# Nanobody design against a C-type lectin domain-containing protein from Pancrustacea

Target sequence: MRTLAALVLLTAYHASPGKTECGNCVDESLPELNKYSMPIFKFKEKKYYLGIFFKANWFRASQYCRYHGMHLASISSQEENDKLEETIRNYGYSYEHFWVSGTDLAEEGQFFWMSTGRPITFTNWNVGEPNNFKYENGEEENCLELWDRDGKGLKWNDSACSFETYFVCEATP

Starting nanobody, numbered sequentially along the chain: EVQLVESGGGVVQPGGSLRLSCVASRITGLRAYSAWYRQTPGNQRDWLATIDRSGKSYYADSVKGRFTVSRDNAKNTVYLQMNSLRPEDTALYYCRDEHRSYWGQGTLVTVSS

In silico complex, binder last:
């Protein structure tokens, strides 16, 4: 008797769900990439893509990078940070925000590079960051962005993972 | 959707002062980071000042000491106090919600004798 009621309920759920709002869906909202139109650059052995054609939250940006055989970037040195800053400036995006793979979602205050699993050893935080600000809806700042906050260069900030901004993908070797 | 509305622009003499206001139509538009930019014809928008989540402020060198950004969270309003205005401060002034990328329509400031 209980199994028959469950089967009726499961049958009612076979209707395809409608997609009314899916700004983070990989397949429908993301532009097709090709090398002739792409902001691709290199630093040493690393190859990058600047995601400047649309904004995404940290999860969607991560999904986009992975869908295209890349991942959100990690930053291991000041030289690498400087190359990113130079490239972002040359594209005219100096005061914009860019997601990278850093997060402390697993344990508050313990940032690591989600894309590689490596601990963060080089840091370039804006002064006073990370501060894990709590918004009134209870959301905290668990994701790492690049931002020239005060005109003193491209540095790091923790931000709410739900915020939509530009991003940096890094190719996997 | 968030709409940002700037006001307080106008014509002022060199050395004068103006206070710009930026009001958000919804509460989420100004609580994270708010910033002021300006634009002259034929140029990109220039960053002027930012106020962060804790109320700390940051300024471009061109306006440091003359401009002050502040925020009243209860009113969903960000202010730009502009003192010692110069003819080169003539521009359209915009406020921005940095992480949600909302812009106001702009308010014109003209500094002329």

All structures and binding effects described here are predicted by computation, not measured in a laboratory.

## CDR3 and the neighboring loops

Step 1. Predicted affinity following His99→Pro turns out higher. In CDR3, His99 hydrogen-bonds to target His97, Glu145 and Ser159 and rests against Phe163. Proline gives up those bonds but lies against Ser159 and Phe163. Elsewhere, binder Ala32 gains contact with target Phe133, and binder Tyr33 trades its hydrogen bond to target Asn157 for one to Arg149. Proline's ring restricts the backbone, so a better-shaped loop may outweigh the lost bonds. This variant becomes the current lead.

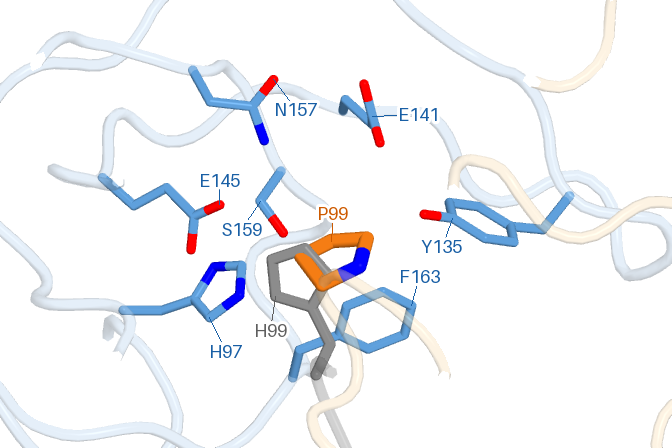
His99→Pro near target His97, Glu145, Ser159 and Phe163, with the old side chain gray, the new one orange and target residues blue. Here and below, any dashes link polar atoms that lie close in one sampled model; the text follows the consensus of the predictions, so the two can differ.

Step 2. As far as binding the target goes, Gly29→Ser + Arg53→Tyr is predicted to be beneficial. In CDR1, Ser29 loses the backbone hydrogen bond that glycine makes to target Glu136. In CDR2, Arg53 starts out with salt bridges to target Glu129 and Glu141, but after step 1 it only leans on Phe133. Tyrosine covers both Phe133 and Asn131. An aromatic ring plausibly suits this surface, although neither change is tested alone. Both carry forward into the current lead.

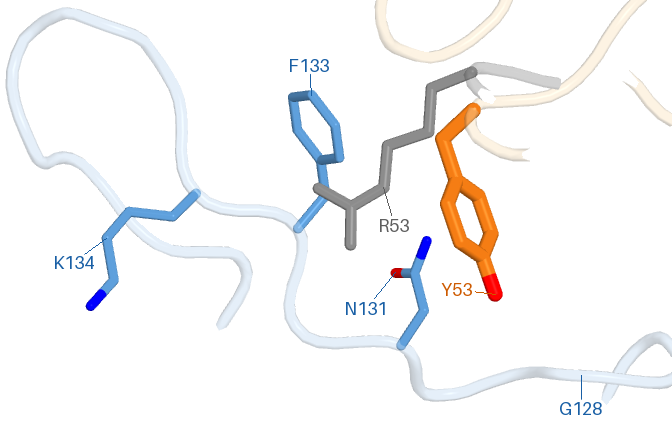
Arg53→Tyr beside target Asn131 and Phe133.

Step 3. The Pro99→Thr variant's affinity is estimated to be far lower than that of the current lead. Threonine keeps the contact with target Phe163 and adds Tyr135, so the contacts do not explain the drop. Losing proline's backbone constraint is a possible cause.

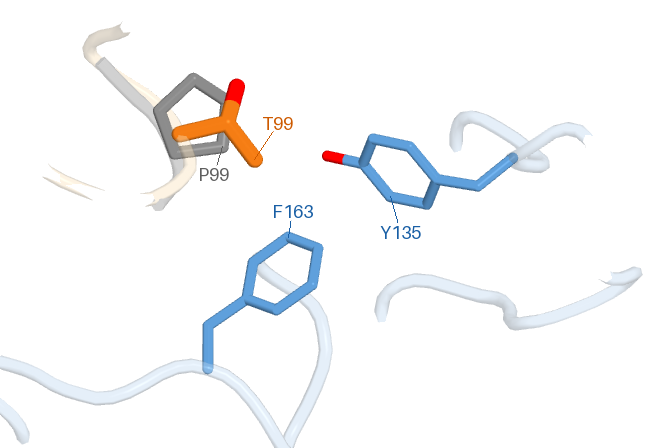
Pro99→Thr beside target Tyr135 and Phe163.

Step 4. In the model, the Leu30→Phe + Ser54→Asn variant seems to bind about as strongly as the current lead. Neither CDR1 position 30 nor CDR2 position 54 holds a lasting contact with the target, before or after. The larger side chains apparently find nothing to engage, and the pair is not kept.

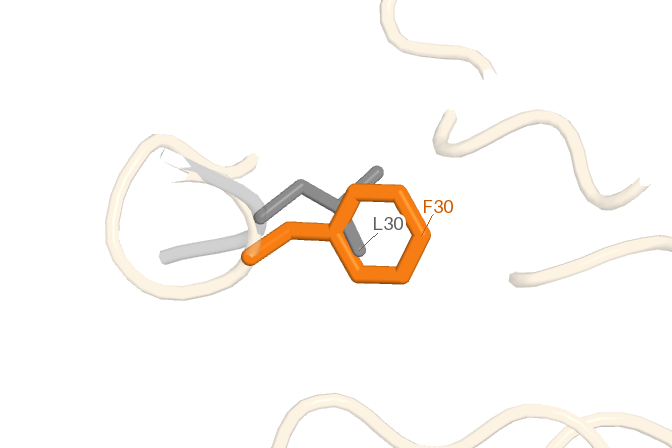
Leu30→Phe, with no target residue close enough to be drawn.

## The CDR2 and CDR3 surfaces

Step 5. Tyr59→Phe + Glu98→Gly is classed by the prediction as strongly affinity-reducing. CDR2 Tyr59 only grazes target Asp150, and phenylalanine loses even that. CDR3 Glu98 hydrogen-bonds to target His97 through both side chain and backbone, and lies against Trp147, a strand residue. Glycine leaves just a faint touch on His97 and may loosen the loop. Position 98 is the likelier cause, though the pair does not isolate it.

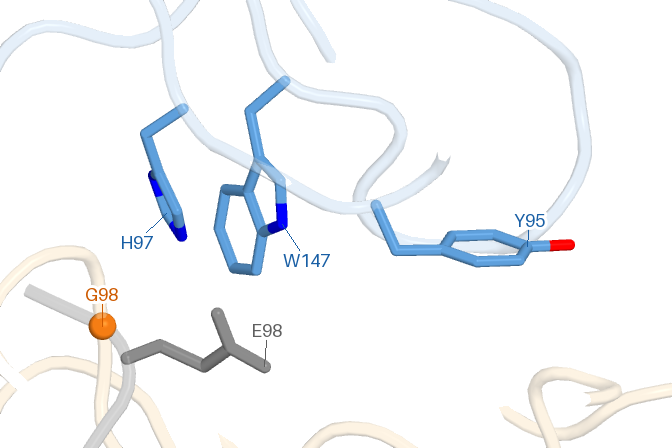
Glu98→Gly near target Tyr95, His97 and Trp147.

Step 6. Computed affinity following Ser101→His comes out lower. The CDR3 serine just brushes target Lys55, whereas histidine reaches target His97 and Thr165 and hydrogen-bonds to the backbone of Glu164. Meanwhile, framework Gln44 of the binder stops resting against target Gly92. The added contacts do not pay off, perhaps because the bulkier ring disturbs how the nanobody sits.

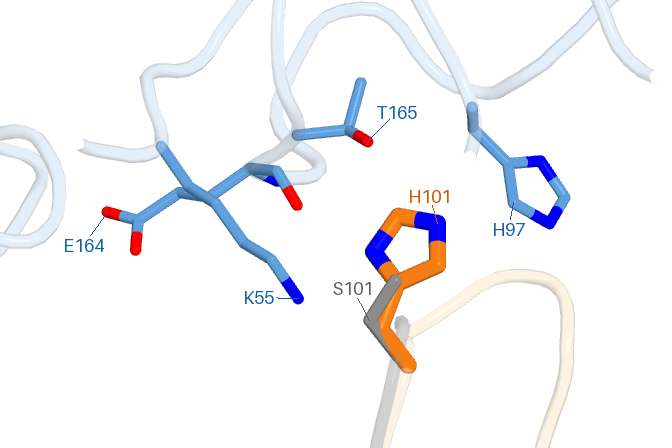
Ser101→His among target Lys55, His97, Glu164 and Thr165.

Step 7. For target binding, Thr50→Gln + Ser101→Glu is expected to be highly detrimental. In the current lead, CDR2 Thr50 lightly touches target Trp147 and Arg149, and Ser101 is close to target Lys55. A glutamate might seem a natural partner for that lysine, but the variant cannot be placed reliably on the target, so its contacts are unknown. Both changes enlarge small residues, and crowding at either is possible.

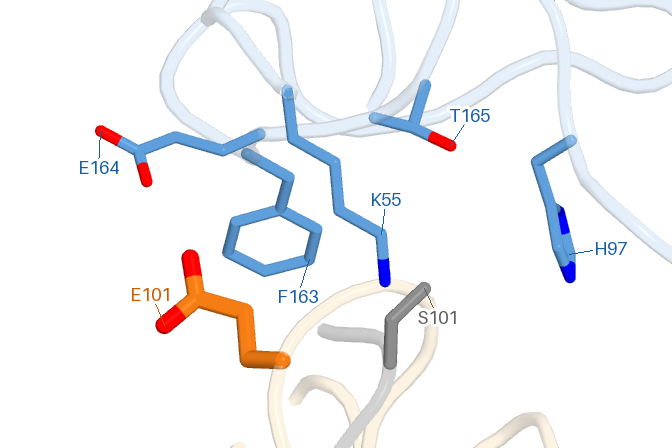
Ser101→Glu, laid onto the earlier design's pose, near target Lys55, His97 and Glu164.

Step 8. The estimated affinity of the Arg96→Tyr + Arg100→Asn variant is far below that of the current lead. In CDR3, Arg96 forms a salt bridge with target Glu96 and a hydrogen bond to the backbone of Tyr95, despite the like charge of nearby target Lys55. Binder Arg100 lies along target Tyr135 and Phe163. No dependable binding arrangement emerges for the variant. Tyrosine cannot form the salt bridge and asparagine has less reach, so either could contribute.

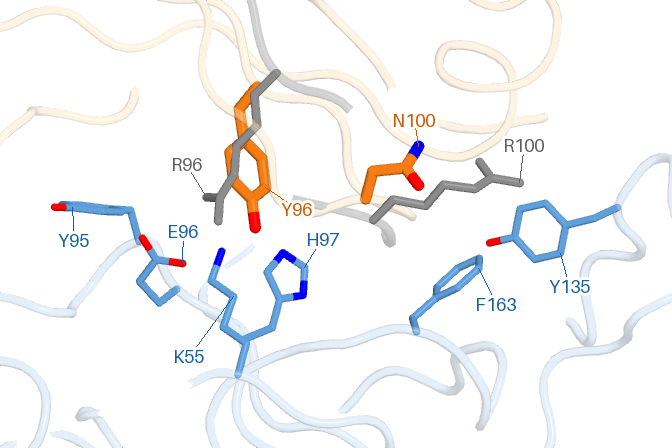
Arg96→Tyr + Arg100→Asn near target Lys55, Glu96, Tyr135 and Phe163.

## CDR1 and its neighbors at the interface

Step 9. The Tyr33→Gln + Tyr58→Glu variant appears, computationally, to bind much less strongly than the current lead. In CDR1, Gln33 preserves tyrosine's hydrogen bonds to target Glu129 and Arg149 and its contact with Trp147. In CDR2, however, Tyr58 rests against target Arg149 and Asp150, and glutamate replaces that fit with a negative charge near Asp150. The nanobody shifts, and its Glu98 loses a hydrogen bond to target His97. Repulsion is a plausible cause, though the loss of either aromatic ring may also matter.

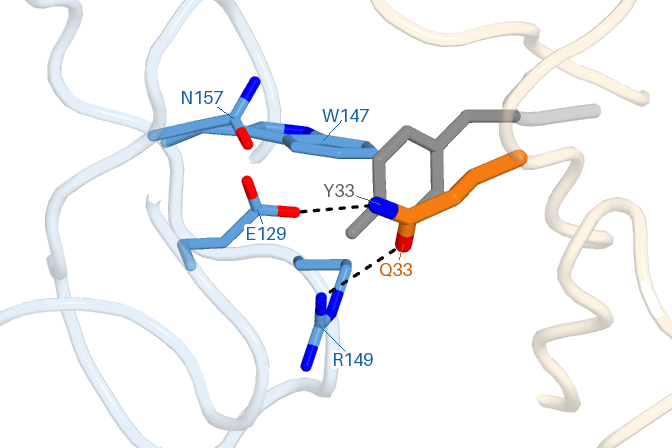
Tyr33→Gln among target Glu129, Trp147, Arg149 and Asn157.

Step 10. The predicted classification of Ser29→Lys + Arg96→Lys is sharply affinity-reducing. Lys29 gains only a glancing contact with target Glu136. Lys96 keeps the salt bridge to target Glu96 but lacks arginine's hydrogen bond to the Tyr95 backbone. Binder Ala32 also loses contact with target Tyr135. Arginine's branched guanidinium group can serve several partners at once, so charge alone may be insufficient here, although Lys29 could share responsibility.

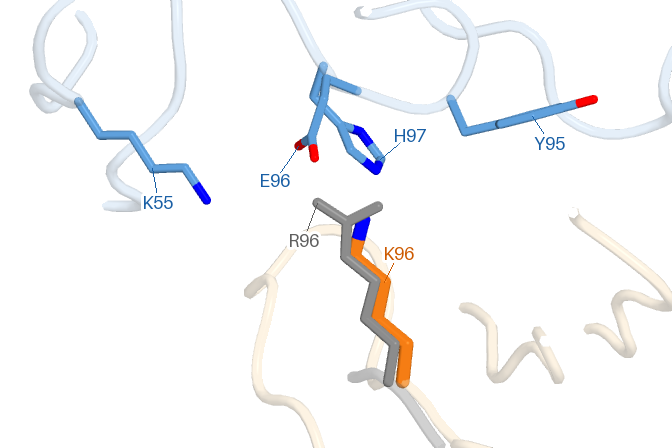
Arg96→Lys near target Lys55, Tyr95 and Glu96.

Step 11. Modelled affinity following Ser29→Thr is essentially unchanged. Neither side chain settles against the target, so the extra methyl group presumably has nothing to bury itself against. The current lead keeps serine.

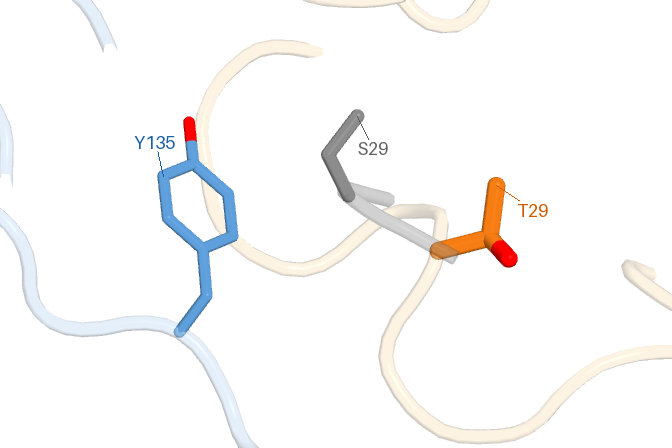
Ser29→Thr with target Tyr135.

## CDR3 and the target's aromatic residues

Step 12. As far as binding goes, Arg96→Phe + Pro99→Ile is predicted to be very detrimental. Phenylalanine can supply neither the salt bridge to target Glu96 nor the side-chain hydrogen bond to the Tyr95 backbone. Isoleucine removes the proline ring that sits against target Phe163. The variant's placement is too uncertain to read new contacts, and the two effects cannot be separated.

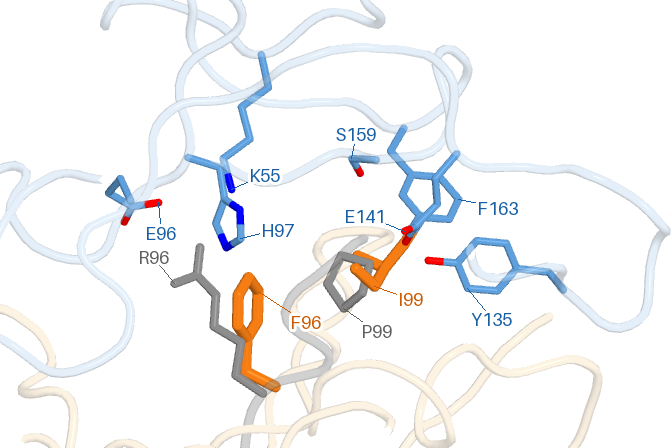
Arg96→Phe + Pro99→Ile near target Glu96, His97, Tyr135 and Phe163.

Step 13. The Tyr53→His + Glu98→Trp variant's affinity is estimated to fall well short of the current lead's. His53 stays against target Phe133 and hydrogen-bonds to Asn131. Trp98 spreads over target His97, Glu145, Ser159, Phe163 and Thr165 and hydrogen-bonds to Ser159, but gives up glutamate's bonds to His97 and its contact with Trp147. The binder moves, and its Tyr33 lets go of target Arg149. The large indole may gain its contacts by displacing the rest of the interface, though His53 may contribute too.

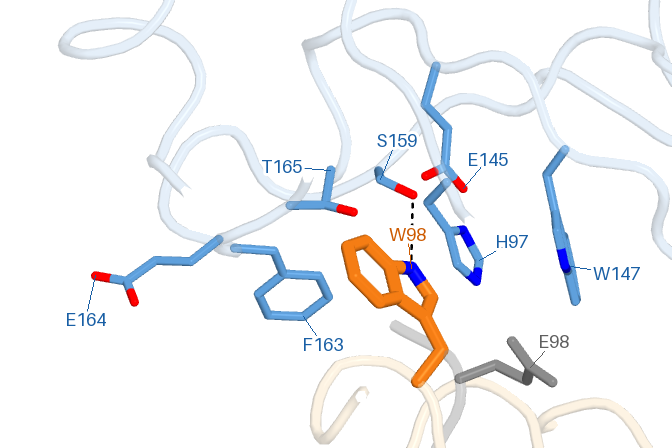
Glu98→Trp among target His97, Glu145, Trp147, Ser159 and Phe163.

Step 14. It seems from the prediction that the Glu98→Ser variant binds far less strongly than the current lead. Serine only skims target His97 and Trp147, and the hydrogen bonds to His97 disappear. As the nanobody shifts, its Tyr33 loses a hydrogen bond to target Arg149 and its Tyr58 comes off the same residue. New hydrogen bonds elsewhere do not compensate. This single change shows that position 98 matters in its own right, probably through glutamate's combination of reach and hydrogen bonding.

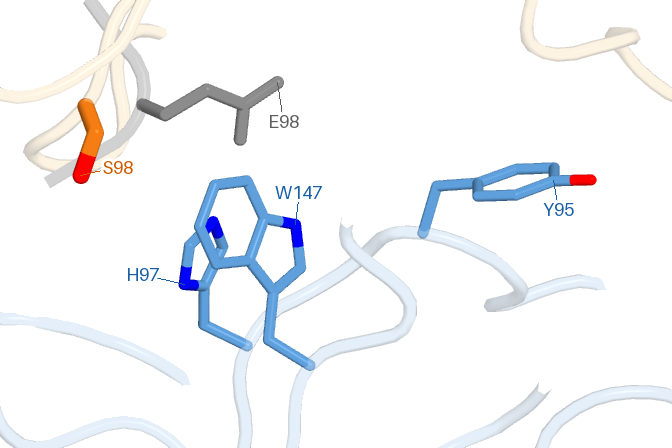
Glu98→Ser near target Tyr95, His97 and Trp147.

Step 15. Pro99→Ile is computed to be strongly affinity-reducing. Like threonine, isoleucine touches both target Tyr135 and Phe163, while binder Tyr33 loses its hydrogen bond to target Arg149. Polar and nonpolar replacements both fare badly, which suggests that proline's shape matters more than hydrophobicity. The large drop in step 12 therefore cannot be assigned to Phe96.

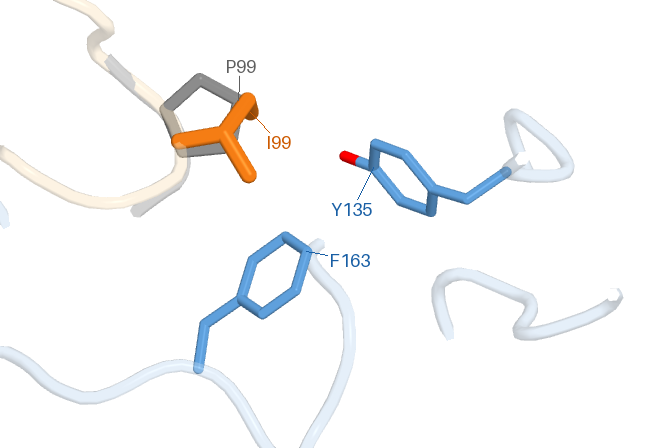
Pro99→Ile beside target Tyr135 and Phe163.

## Side chains across the three loops

Step 16. Predicted affinity following Tyr59→Trp + Arg100→Lys stays about the same. Trp59, like tyrosine, makes only marginal contact with target Asp150. Lys100 drops arginine's contact with target Tyr135 but remains against Phe163. A long, positively charged side chain seems adequate beside that ring. The pair is not carried forward.

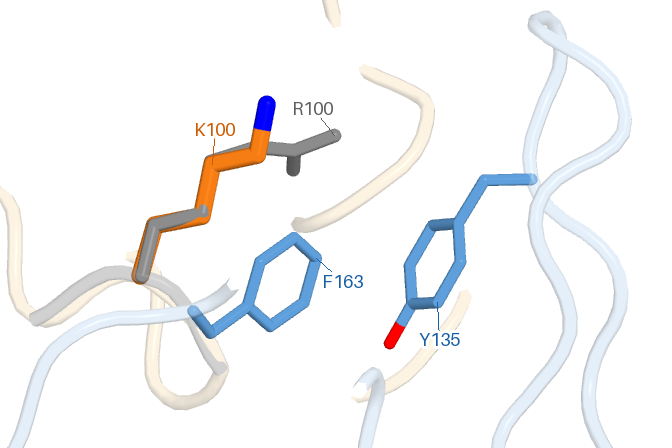
Arg100→Lys beside target Tyr135 and Phe163.

Step 17. For target binding, Ser29→Leu is expected to be neutral. Leucine, like serine and threonine, forms no persistent contact, so the current lead is retained. This tolerance points toward Lys96 as the problem in step 10, although Lys29 is never tested alone.

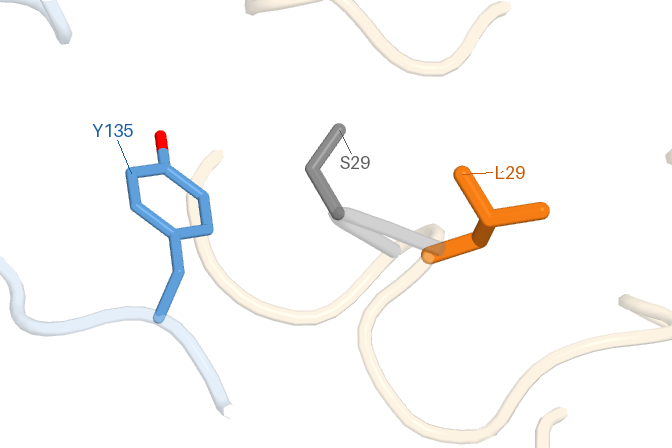
Ser29→Leu with target Tyr135.

Step 18. The Tyr33→Val + Tyr53→Lys variant's affinity is estimated to be lower than the current lead's. Valine still touches target Trp147 but cannot make tyrosine's hydrogen bonds to Glu129 and Arg149. Lys53 stays against target Phe133, forms salt bridges with Glu129, Glu141 and Asp158, and hydrogen-bonds to Asn131 and Asn157. That network may fail to offset the loss at position 33, or the cost of stripping water from charged groups. The pair does not distinguish these explanations.

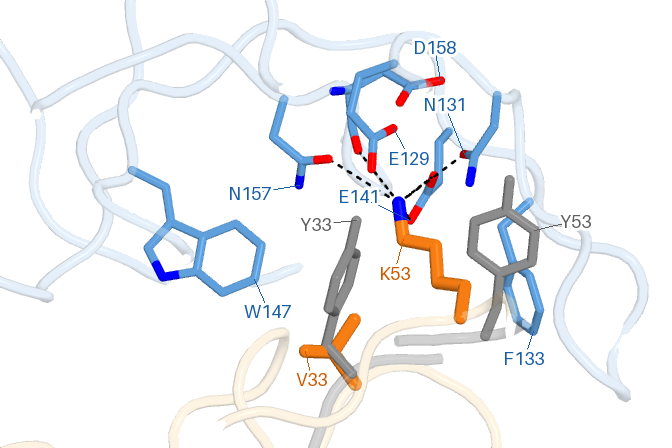
Tyr33→Val + Tyr53→Lys near target Glu129, Phe133, Glu141, Trp147 and Asp158.

## The whole interface

The best design overall comes from step 2 and carries Gly29→Ser + Arg53→Tyr + His99→Pro. It is predicted to bind far better than the starting nanobody, with a confidently modelled interface.

Final sequence: EVQLVESGGGVVQPGGSLRLSCVASRITSLRAYSAWYRQTPGNQRDWLATIDYSGKSYYADSVKGRFTVSRDNAKNTVYLQMNSLRPEDTALYYCRDEPRSYWGQGTLVTVSS

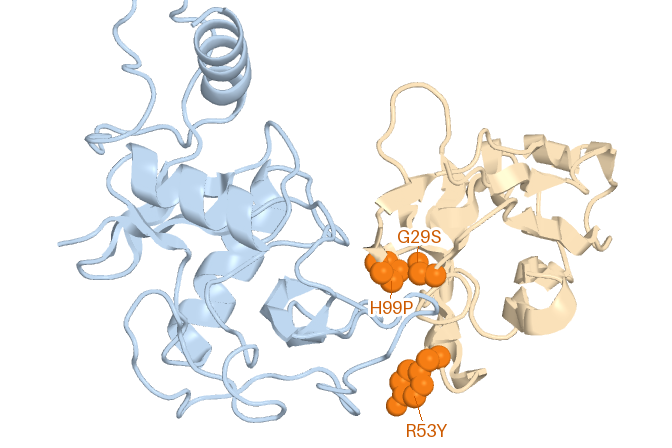
The whole final complex, with the target pale blue, the binder pale orange and side chains that differ from the start shown as orange spheres.

The clearest predicted preferences lie in CDR3: proline at binder position 99, against target Phe163, and glutamate at 98, bonded to target His97 and resting on Trp147. The predictions also favor arginine at 96, bridging target Glu96 and the Tyr95 backbone, though that evidence comes from paired changes. Position 100 appears to accept arginine or lysine beside target Phe163, and 101 does better with small serine than with histidine.

Around CDR3, the favored design relies on aromatic side chains, whose individual contributions are not isolated. Binder Tyr33 engages target Glu129, Trp147 and Arg149, Tyr53 covers Asn131 and Phe133, and Tyr58 lies against Arg149 and Asp150. Framework Tyr37 and Trp47 meet target Tyr95. Binder Ala32 against target Phe133 and Tyr135, and Gln44 against target Gly92, complete the surface. Binder positions 29, 30, 54 and 59 tolerate some variation with little predicted effect.

The predictions argue against replacing binder Pro99 or Glu98 and, more tentatively, against altering Arg96 or placing an acid next to target Asp150. They also discourage adding bulk merely to gain contacts, and instead favor side chains that preserve the fit of the whole interface.